The site on the regulatory protein RecX posed a mixed chemical problem: small nonpolar patches on its helices lay among arginines and acidic residues, so a binder had to cover hydrocarbon while accommodating charges of both signs. All structures and changes in binding described here were predicted by computation, and none was measured.

The target sequence was: MAFESGKATQGGDGDRPSSRDDAIRLLARREYSRHEIESRLSAKGHAHEDVAACLDALAEQGLQSDERFAEHFVRSRIQRGQGPRKVRAELDQRGVARETATQALEDAEVDWYQLAAETLARRFSGPGDAPKGRAKRERFLAGRGFEFDQIKHALAHAWDAPEDD

The starting design, a 68-residue minibinder, was: MSSPSTEELLELIRRRNRIWAEYLEGLEELRRFFAGEAGGREKFERASELLRKAAEARMEVVRREAER

Folding the sequences together gives this model.
């Protein structure tokens, strides 16, 4: 005895964009991770197997790439003065594999110590006069996702005069 | 005002991917220039041109995407 397969099979299937069409609309706006597209297409009611097949084809064609997404993401976040812990956490939240995230961070060739110092100097005009000032600067960089040694370096050097080289 | 076809959107994606690849190539050529590799001046001039082109094309793609 066949049941009607539920509300998801009702309605103008012929009128709705395919999984491919919807994915292409997303990708035309920006790079997306595979996981991000899967989530958005599932929320629109596309079947799991249709979404998976669609994304496999788009990846084979180079139209979707977690590697390229991570490259874009890392460079964009570095420009905002974000540290490695936050960038990794955000890539993980978007479903980017650990190896892919690590490779993108390595390929960007970031001097995280210098970035922390520059980021601190853009936000604060000086090291601060009191322990509360130091703690505020530490919390700022920690919130940006910098590691302890990077924060320590930045506090020591962010307002140093540039050395002649 | 017509919505872009799927094929028009595909061309935008491919163009952005090419621009991104050119941008990364330009960064690498610039890095080689500052590392003092042979042909550094020529590489610097080429890398500067690639970065300028990529920046211009990237701004156009971003602007079109932001329209909707």
């Amino acid at each position: 005895m066949a049941f009607e397969s539920g509300k998801a099979t009702q309605g103008g299937d012929g009128d709705r964009p395919s999984s491919r069409d919807d994915a292409i609309r997303l990708l035309a706006r920006r790079e997306y991770s595979r996981h991000e597209i899967e989530s958005r297409l599932s929320a629109k009611g596309h079947a799991h197997e249709d979404v998976a097949a669609c994304l496999d084809a788009l990846a084979e064609q180079g139209l979707q790439s977690d590697e390229r997404f991570a490259e874009h993401f890392v460079r964009s976040r570095i420009q905002r003065g974000q540290g490695p812990r936050k960038v990794r956490a955000e890539l993980d939240q978007r479903g980017v594999a650990r190896e892919t995230a690590t490779q993108a961070l390595e390929d960007a060739e970031v001097d995280w110590y210098q970035l922390a110092a520059e980021t601190l100097a853009r936000r604060f005009s000086g090291p601060g006069d009191a322990p509360k000032g130091r703690a505020k600067r530490e919390r700022f960089l920690a919130g940006r996702g910098f590691e302890f040694d990077q924060i320590k370096h930045a506090l020591a050097h962010a307002w140093d005069a540039p050395e002649d080289d | 005002m017509s919505s872009p076809s799927t094929e028009e959107l595909l061309e935008l994606i491919r163009r952005r991917n090419r621009i991104w690849a050119e941008y990364l190539e330009g960064l690498e050529e610039l890095r080689r220039f500052f590392a003092g590799e042979a042909g550094g001046r020529e590489k610097f001039e080429r890398a500067s041109e690639l970065l300028r082109k990529a920046a211009e094309a990237r701004m156009e793609v971003v602007r079109r995407e932001a329209e909707r």

Its first helix formed the interface, with T6, L9, L10 and I13 around target I24, followed by R16, N17, W20, L24 and R31 farther along the site. Each mutant was made from the running best and compared with it, beginning with the starting design.

L9W scored below the starting design. Binder L9 had rested against target I24, R25 and A28, whereas the mutant could not be placed reliably. The indole was probably too bulky for a space suited to leucine.

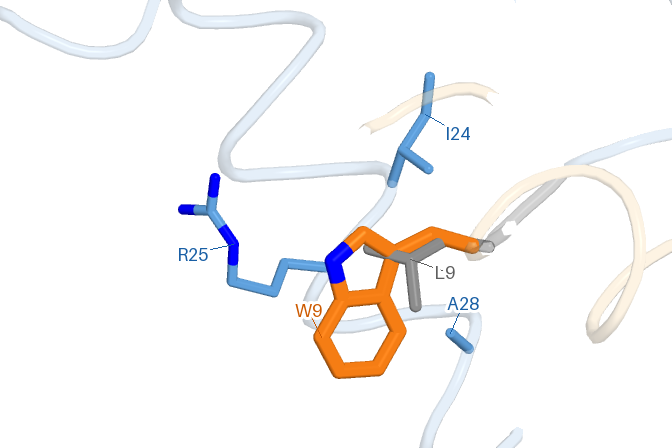
Binder L9W beside target I24, R25 and A28, with the old side chain gray, the new one orange and target residues blue. Here and below, any dashes link polar atoms that lie close in one sampled model; only those that persist from model to model count as bonds in the text.

Y23H/E65D left computed binding essentially unchanged and was not kept. Binder Y23 had only grazed target R75, and histidine made no lasting contact. On the second helix, D65 brushed target R29, where glutamate had made no regular contact. Both positions appeared peripheral.

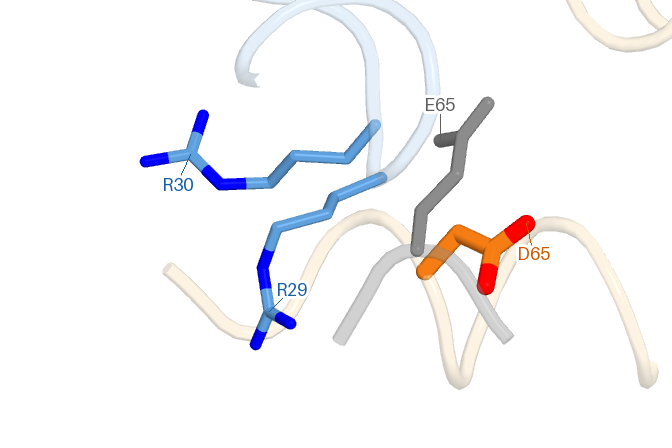
Binder E65D near target R29 and R30, with the old binder laid onto the new pose.

With I13F/R16E, predicted affinity was far lower. Binder I13 had nestled among target I24, L27, A28 and L63, while R16 had hydrogen-bonded to the backbone of target L27 and lain against R30. No dependable complex emerged. Crowding by phenylalanine and a carboxylate facing a backbone carbonyl were both plausible causes.

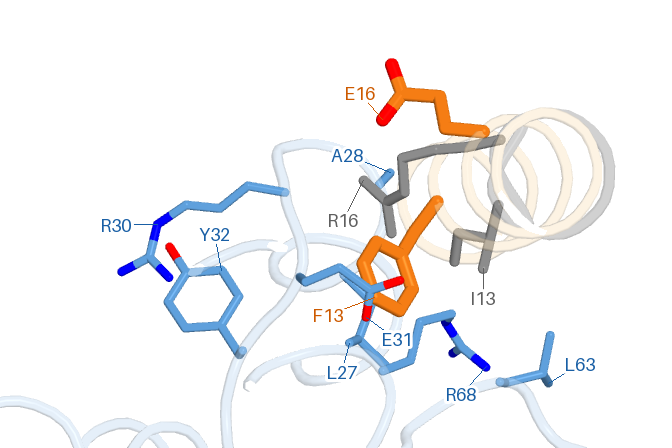
Binder I13F/R16E laid onto the earlier pose, near target L27, A28, R30 and L63.

R16Y scored far below the running best, and its placement was uncertain. A rigid aromatic ring presumably fitted poorly where the flexible arginine had reached past target R30 to the L27 backbone.

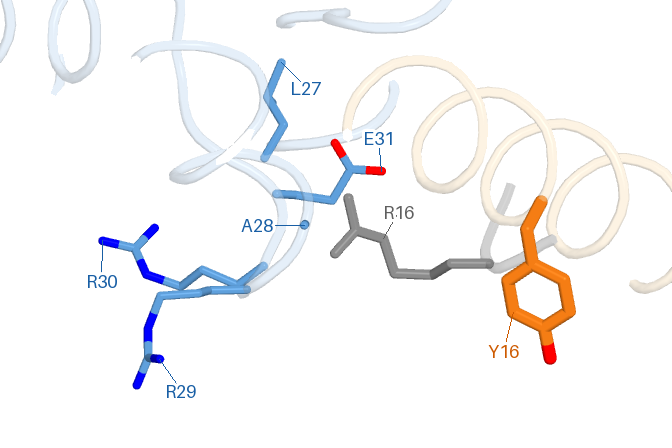
Binder R16Y laid onto the earlier pose, beside target L27 through E31.

Computed binding fell steeply for I13Q/W20L, which had no well-defined docking position. Glutamine brought a polar amide into the nonpolar surroundings of binder I13. Leucine replaced an indole that had contacted target R68, E71, H72 and R75 and hydrogen-bonded to E71. Either edit could have been responsible.

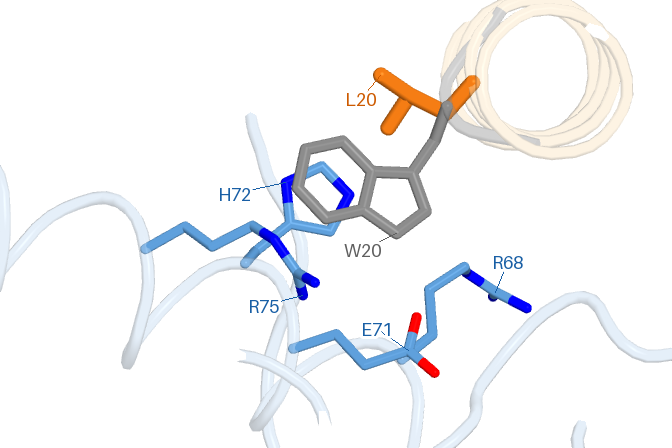
Binder W20L laid onto the earlier pose, among target R68, E71, H72 and R75.

I13W gave a much lower predicted affinity and no trustworthy complex. Tryptophan is hydrophobic too, so the result suggested that the space among target I24, L27, A28 and L63 was limited in size or shape.

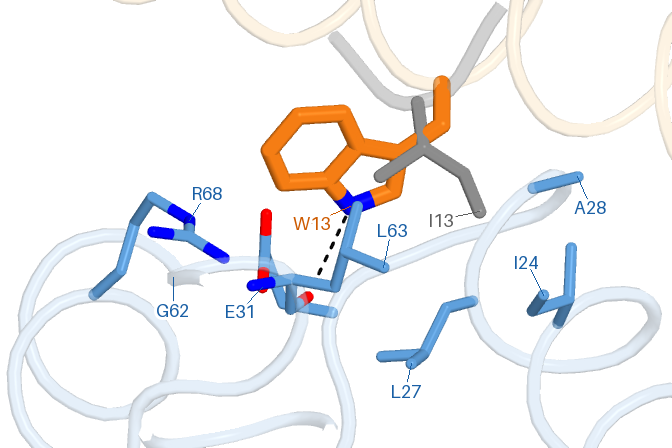
Binder I13W among target I24, L27, A28 and L63.

W20K scored below the running best, and its binding mode was unresolved. Lysine could in principle pair with target E71, but it lacked the broad face of the indole and would bring positive charge near target R68 and R75.

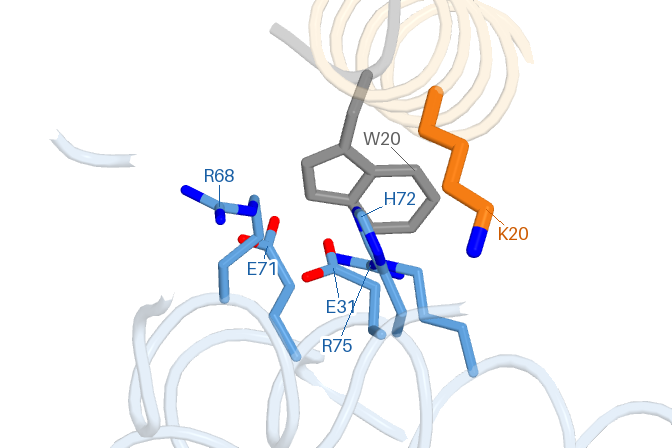
Binder W20K near target R68, E71, H72 and R75.

For R16M/R31E, predicted affinity was about the same, and the edits were not retained. Binder M16 settled against target A28, giving up the arginine's contacts with L27 and R30. At binder position 31, a salt bridge to target E109 became a close approach of like charges. Binder L12 gained contact with target A28, while T6 left target I24, and N17 and W20 lost their hydrogen bonds to target G62 and E71. The new nonpolar contacts may have offset these losses, and neither arginine appeared indispensable.

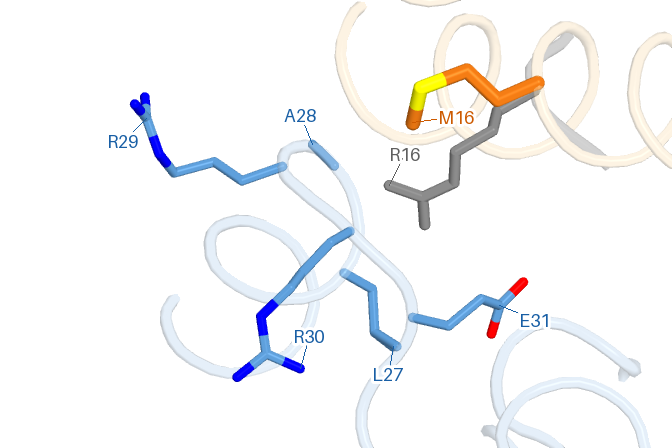
Binder R16M beside target L27, A28 and R30.

T6I/E67D raised computed binding and became the running best. Binder T6 had hydrogen-bonded to target D21 and touched I24; isoleucine lay against both without the hydrogen bond. Position 67 had no persistent contact before or after. Binder R16 also gained a salt bridge to target E31, while I13 lost contact with target I24. Added nonpolar surface at position 6 might have helped, but neither edit was tested alone.

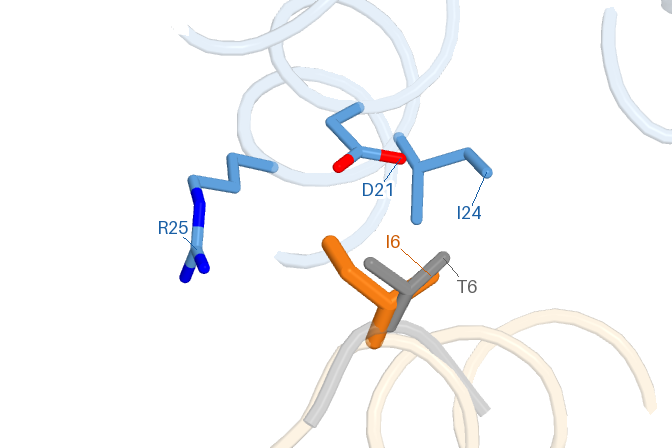
Binder T6I beside target D21, I24 and R25.

I6R scored below the new running best. Arginine formed a salt bridge with target D21 but gave up isoleucine's snug contact with D21 and I24. Binder I13 regained target I24, and R16 hydrogen-bonded to the target R30 backbone. An exposed ion pair competes with water, and here it apparently did not make up for losing a compact side chain.

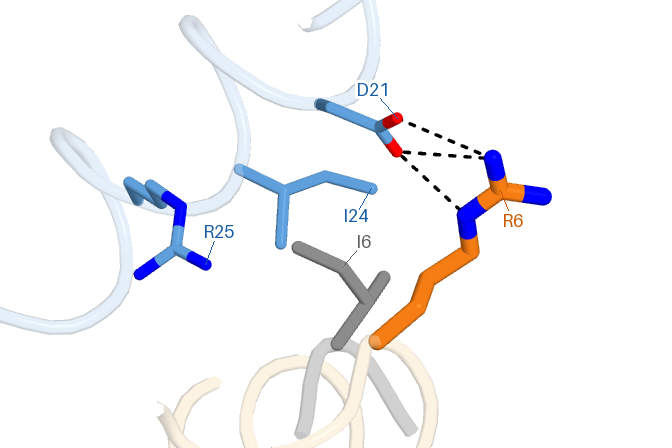
Binder I6R beside target D21, I24 and R25.

Predicted affinity dropped sharply with N17D/W20H, and no reliable arrangement was found. Binder N17 had hydrogen-bonded to the target G62 backbone and to R68, against which it also rested. Aspartate might suit the arginine but could not donate to a backbone carbonyl, and histidine offered a smaller ring than W20. Their effects could not be separated.

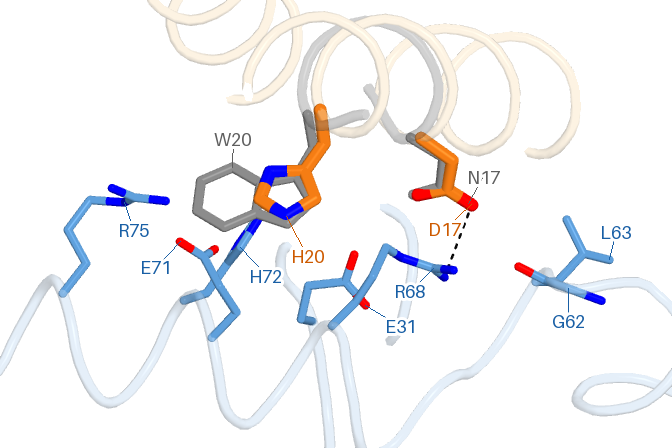
Binder N17D/W20H near target G62, R68, E71, H72 and R75.

I6F/L12P scored far below the running best, with its position on the target undetermined. Binder L12 had made no sustained contact, but proline there would be expected to disrupt the main binding helix. Phenylalanine might also have fitted worse than I6 against target D21 and I24.

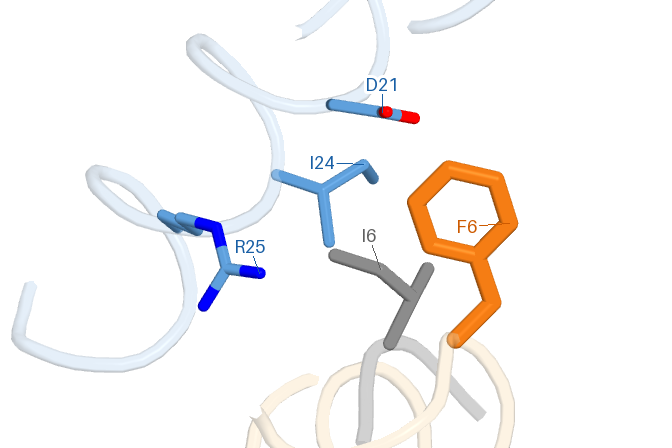
Binder I6F beside target D21, I24 and R25.

A38P sent computed binding far up and was carried forward. Neither alanine nor proline in this binder loop held a steady contact with the target, but the binder shifted its position. Its I13 regained target I24, while its E42 and E45 came near the like-charged target D164 and E118. Proline may have constrained the turn between the helices, although the contacts did not account for so large a gain.

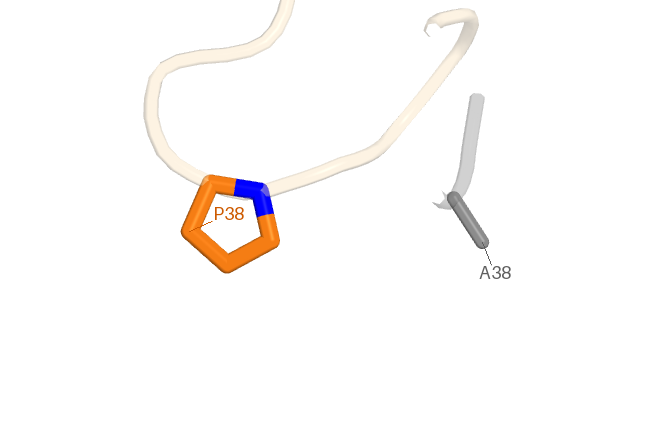
Binder A38P, with the old binder laid onto the new pose and no target residue close enough to draw.

With E29A, predicted affinity was far lower. Binder position 29 had no stable target contact in either form, yet the binder moved again: I13 left target I24, and E42 and E45 withdrew from their acidic neighbors. This reversed the contact changes seen with A38P and suggested an indirect role in positioning the binder, for reasons the contacts left unexplained.

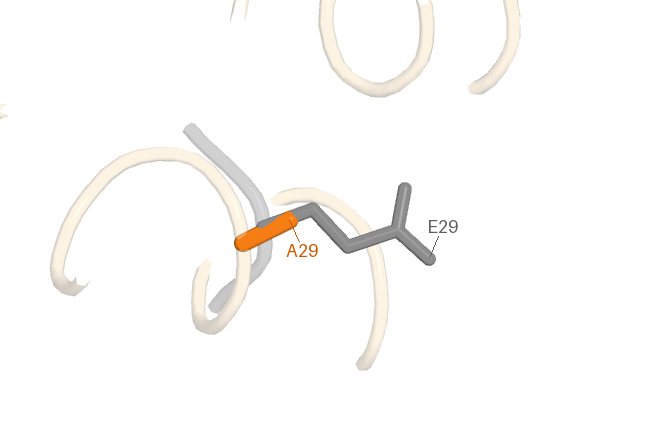
Binder E29A, with no target residue close enough to draw.

I13D/N17K scored far below the running best and yielded no credible complex. Aspartate would bury a charge in the nonpolar patch that binder I13 had occupied, and lysine would replace N17's hydrogen bonds with a positive charge beside target R68. Either could have sufficed.

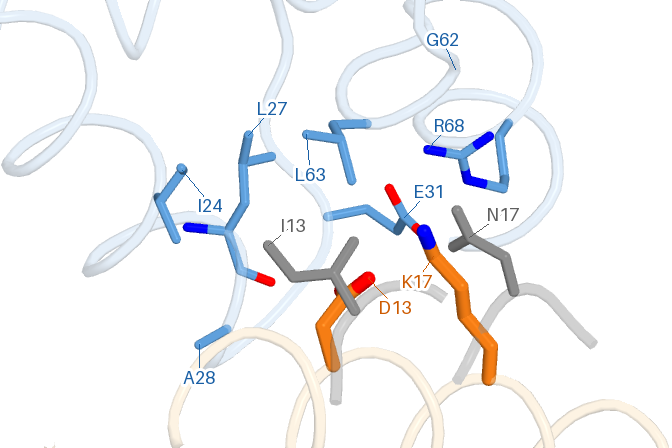
Binder I13D/N17K near target I24, L27, A28, G62, L63 and R68.

Computed binding went up with E42K/E45K, which became the running best. The binder glutamates had faced target D164 and E118. K45 now formed a salt bridge with E118, K42 lightly touched target P162 and D164, and the binder G40 backbone gained a hydrogen bond to target D165. Relief of repulsion along this acidic region was the likely explanation, though the share of each edit was unknown.

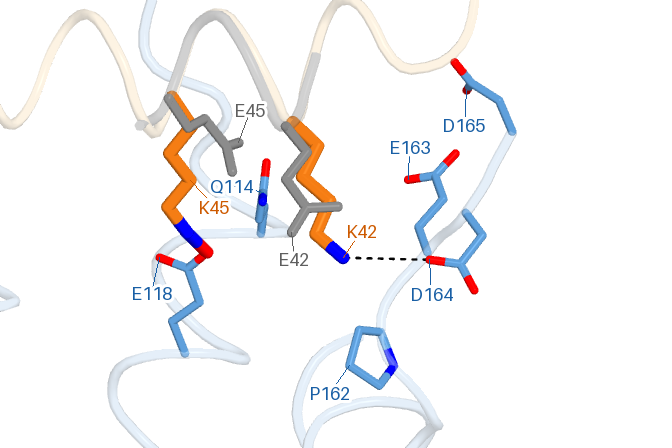
Binder E42K/E45K near target E118, P162, D164 and D165.

I6P/L27V scored level with the running best and was not adopted. Proline only skimmed target D21, where I6 had rested on D21 and I24. Binder position 27 lost its faint contact with target R75, and G40 lost its hydrogen bond to target D165. Isoleucine at position 6 thus seemed dispensable, and proline is often tolerated near the start of a helix.

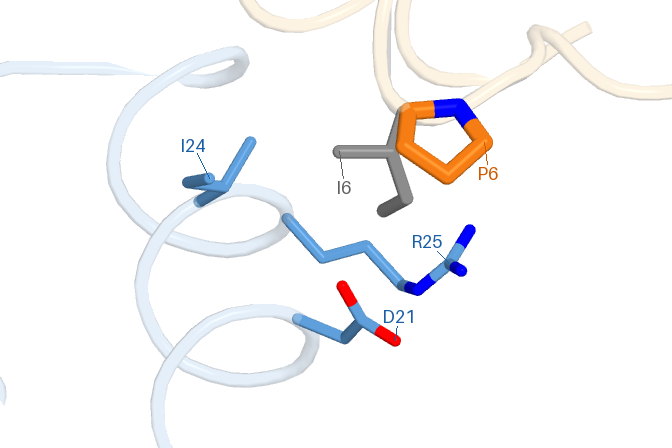
Binder I6P beside target D21, I24 and R25.

E37L/P38T made no appreciable difference to predicted affinity and was set aside. In the running best, both binder loop residues had marginal contact with target D165; threonine preserved it and leucine did not. In this setting, proline was evidently not the only suitable residue at position 38.

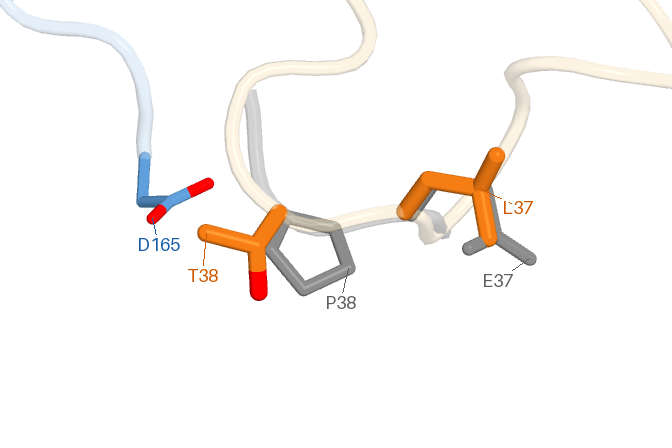
Binder E37L/P38T near target D165.

The best design overall carried T6I/A38P/E42K/E45K/E67D. It scored far above the starting design, and its interface was predicted with confidence.

Its sequence was: MSSPSIEELLELIRRRNRIWAEYLEGLEELRRFFAGEPGGRKKFKRASELLRKAAEARMEVVRREADR

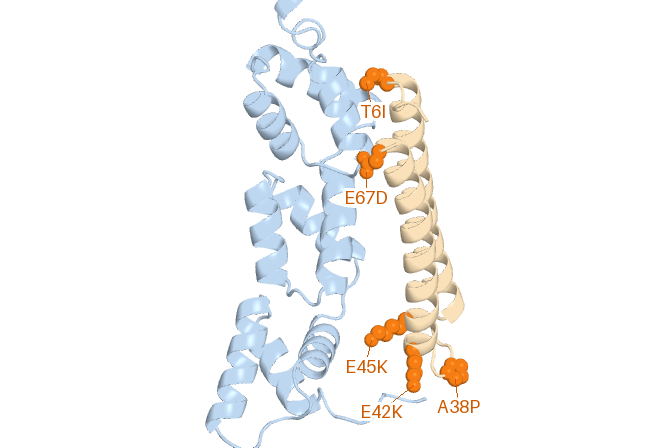
The final complex, with the target pale blue, the binder pale orange and side chains that differ from the start as orange spheres.

The predictions favored a first helix with medium-sized aliphatic residues at binder positions 9, 10 and 13, covering target I24, L27, A28 and L63. They also favored keeping N17 by target G62 and R68, and the broad indole of W20 among target R68, E71, H72 and R75, although N17 was never changed alone and L10 never at all. Position 16 accepted flexible arginine or, in a paired edit, methionine, and position 6 suited a compact residue.

Beyond that core, they favored lysines at binder positions 42 and 45 facing the acidic target E118 and D164, together with E29 and proline or possibly threonine at position 38. In the final model, the second helix also placed R52 at target Q79, M59 at H72, A66 at A28 and D67 at R29, contacts whose individual value was untested. The predictions argued against tryptophan at binder positions 9 and 13, tyrosine at 16, arginine at 6, lysine at 20 and alanine at 29. Less directly, from paired edits, they disfavored polar residues at 13, smaller residues at 20 and proline within the binding helix.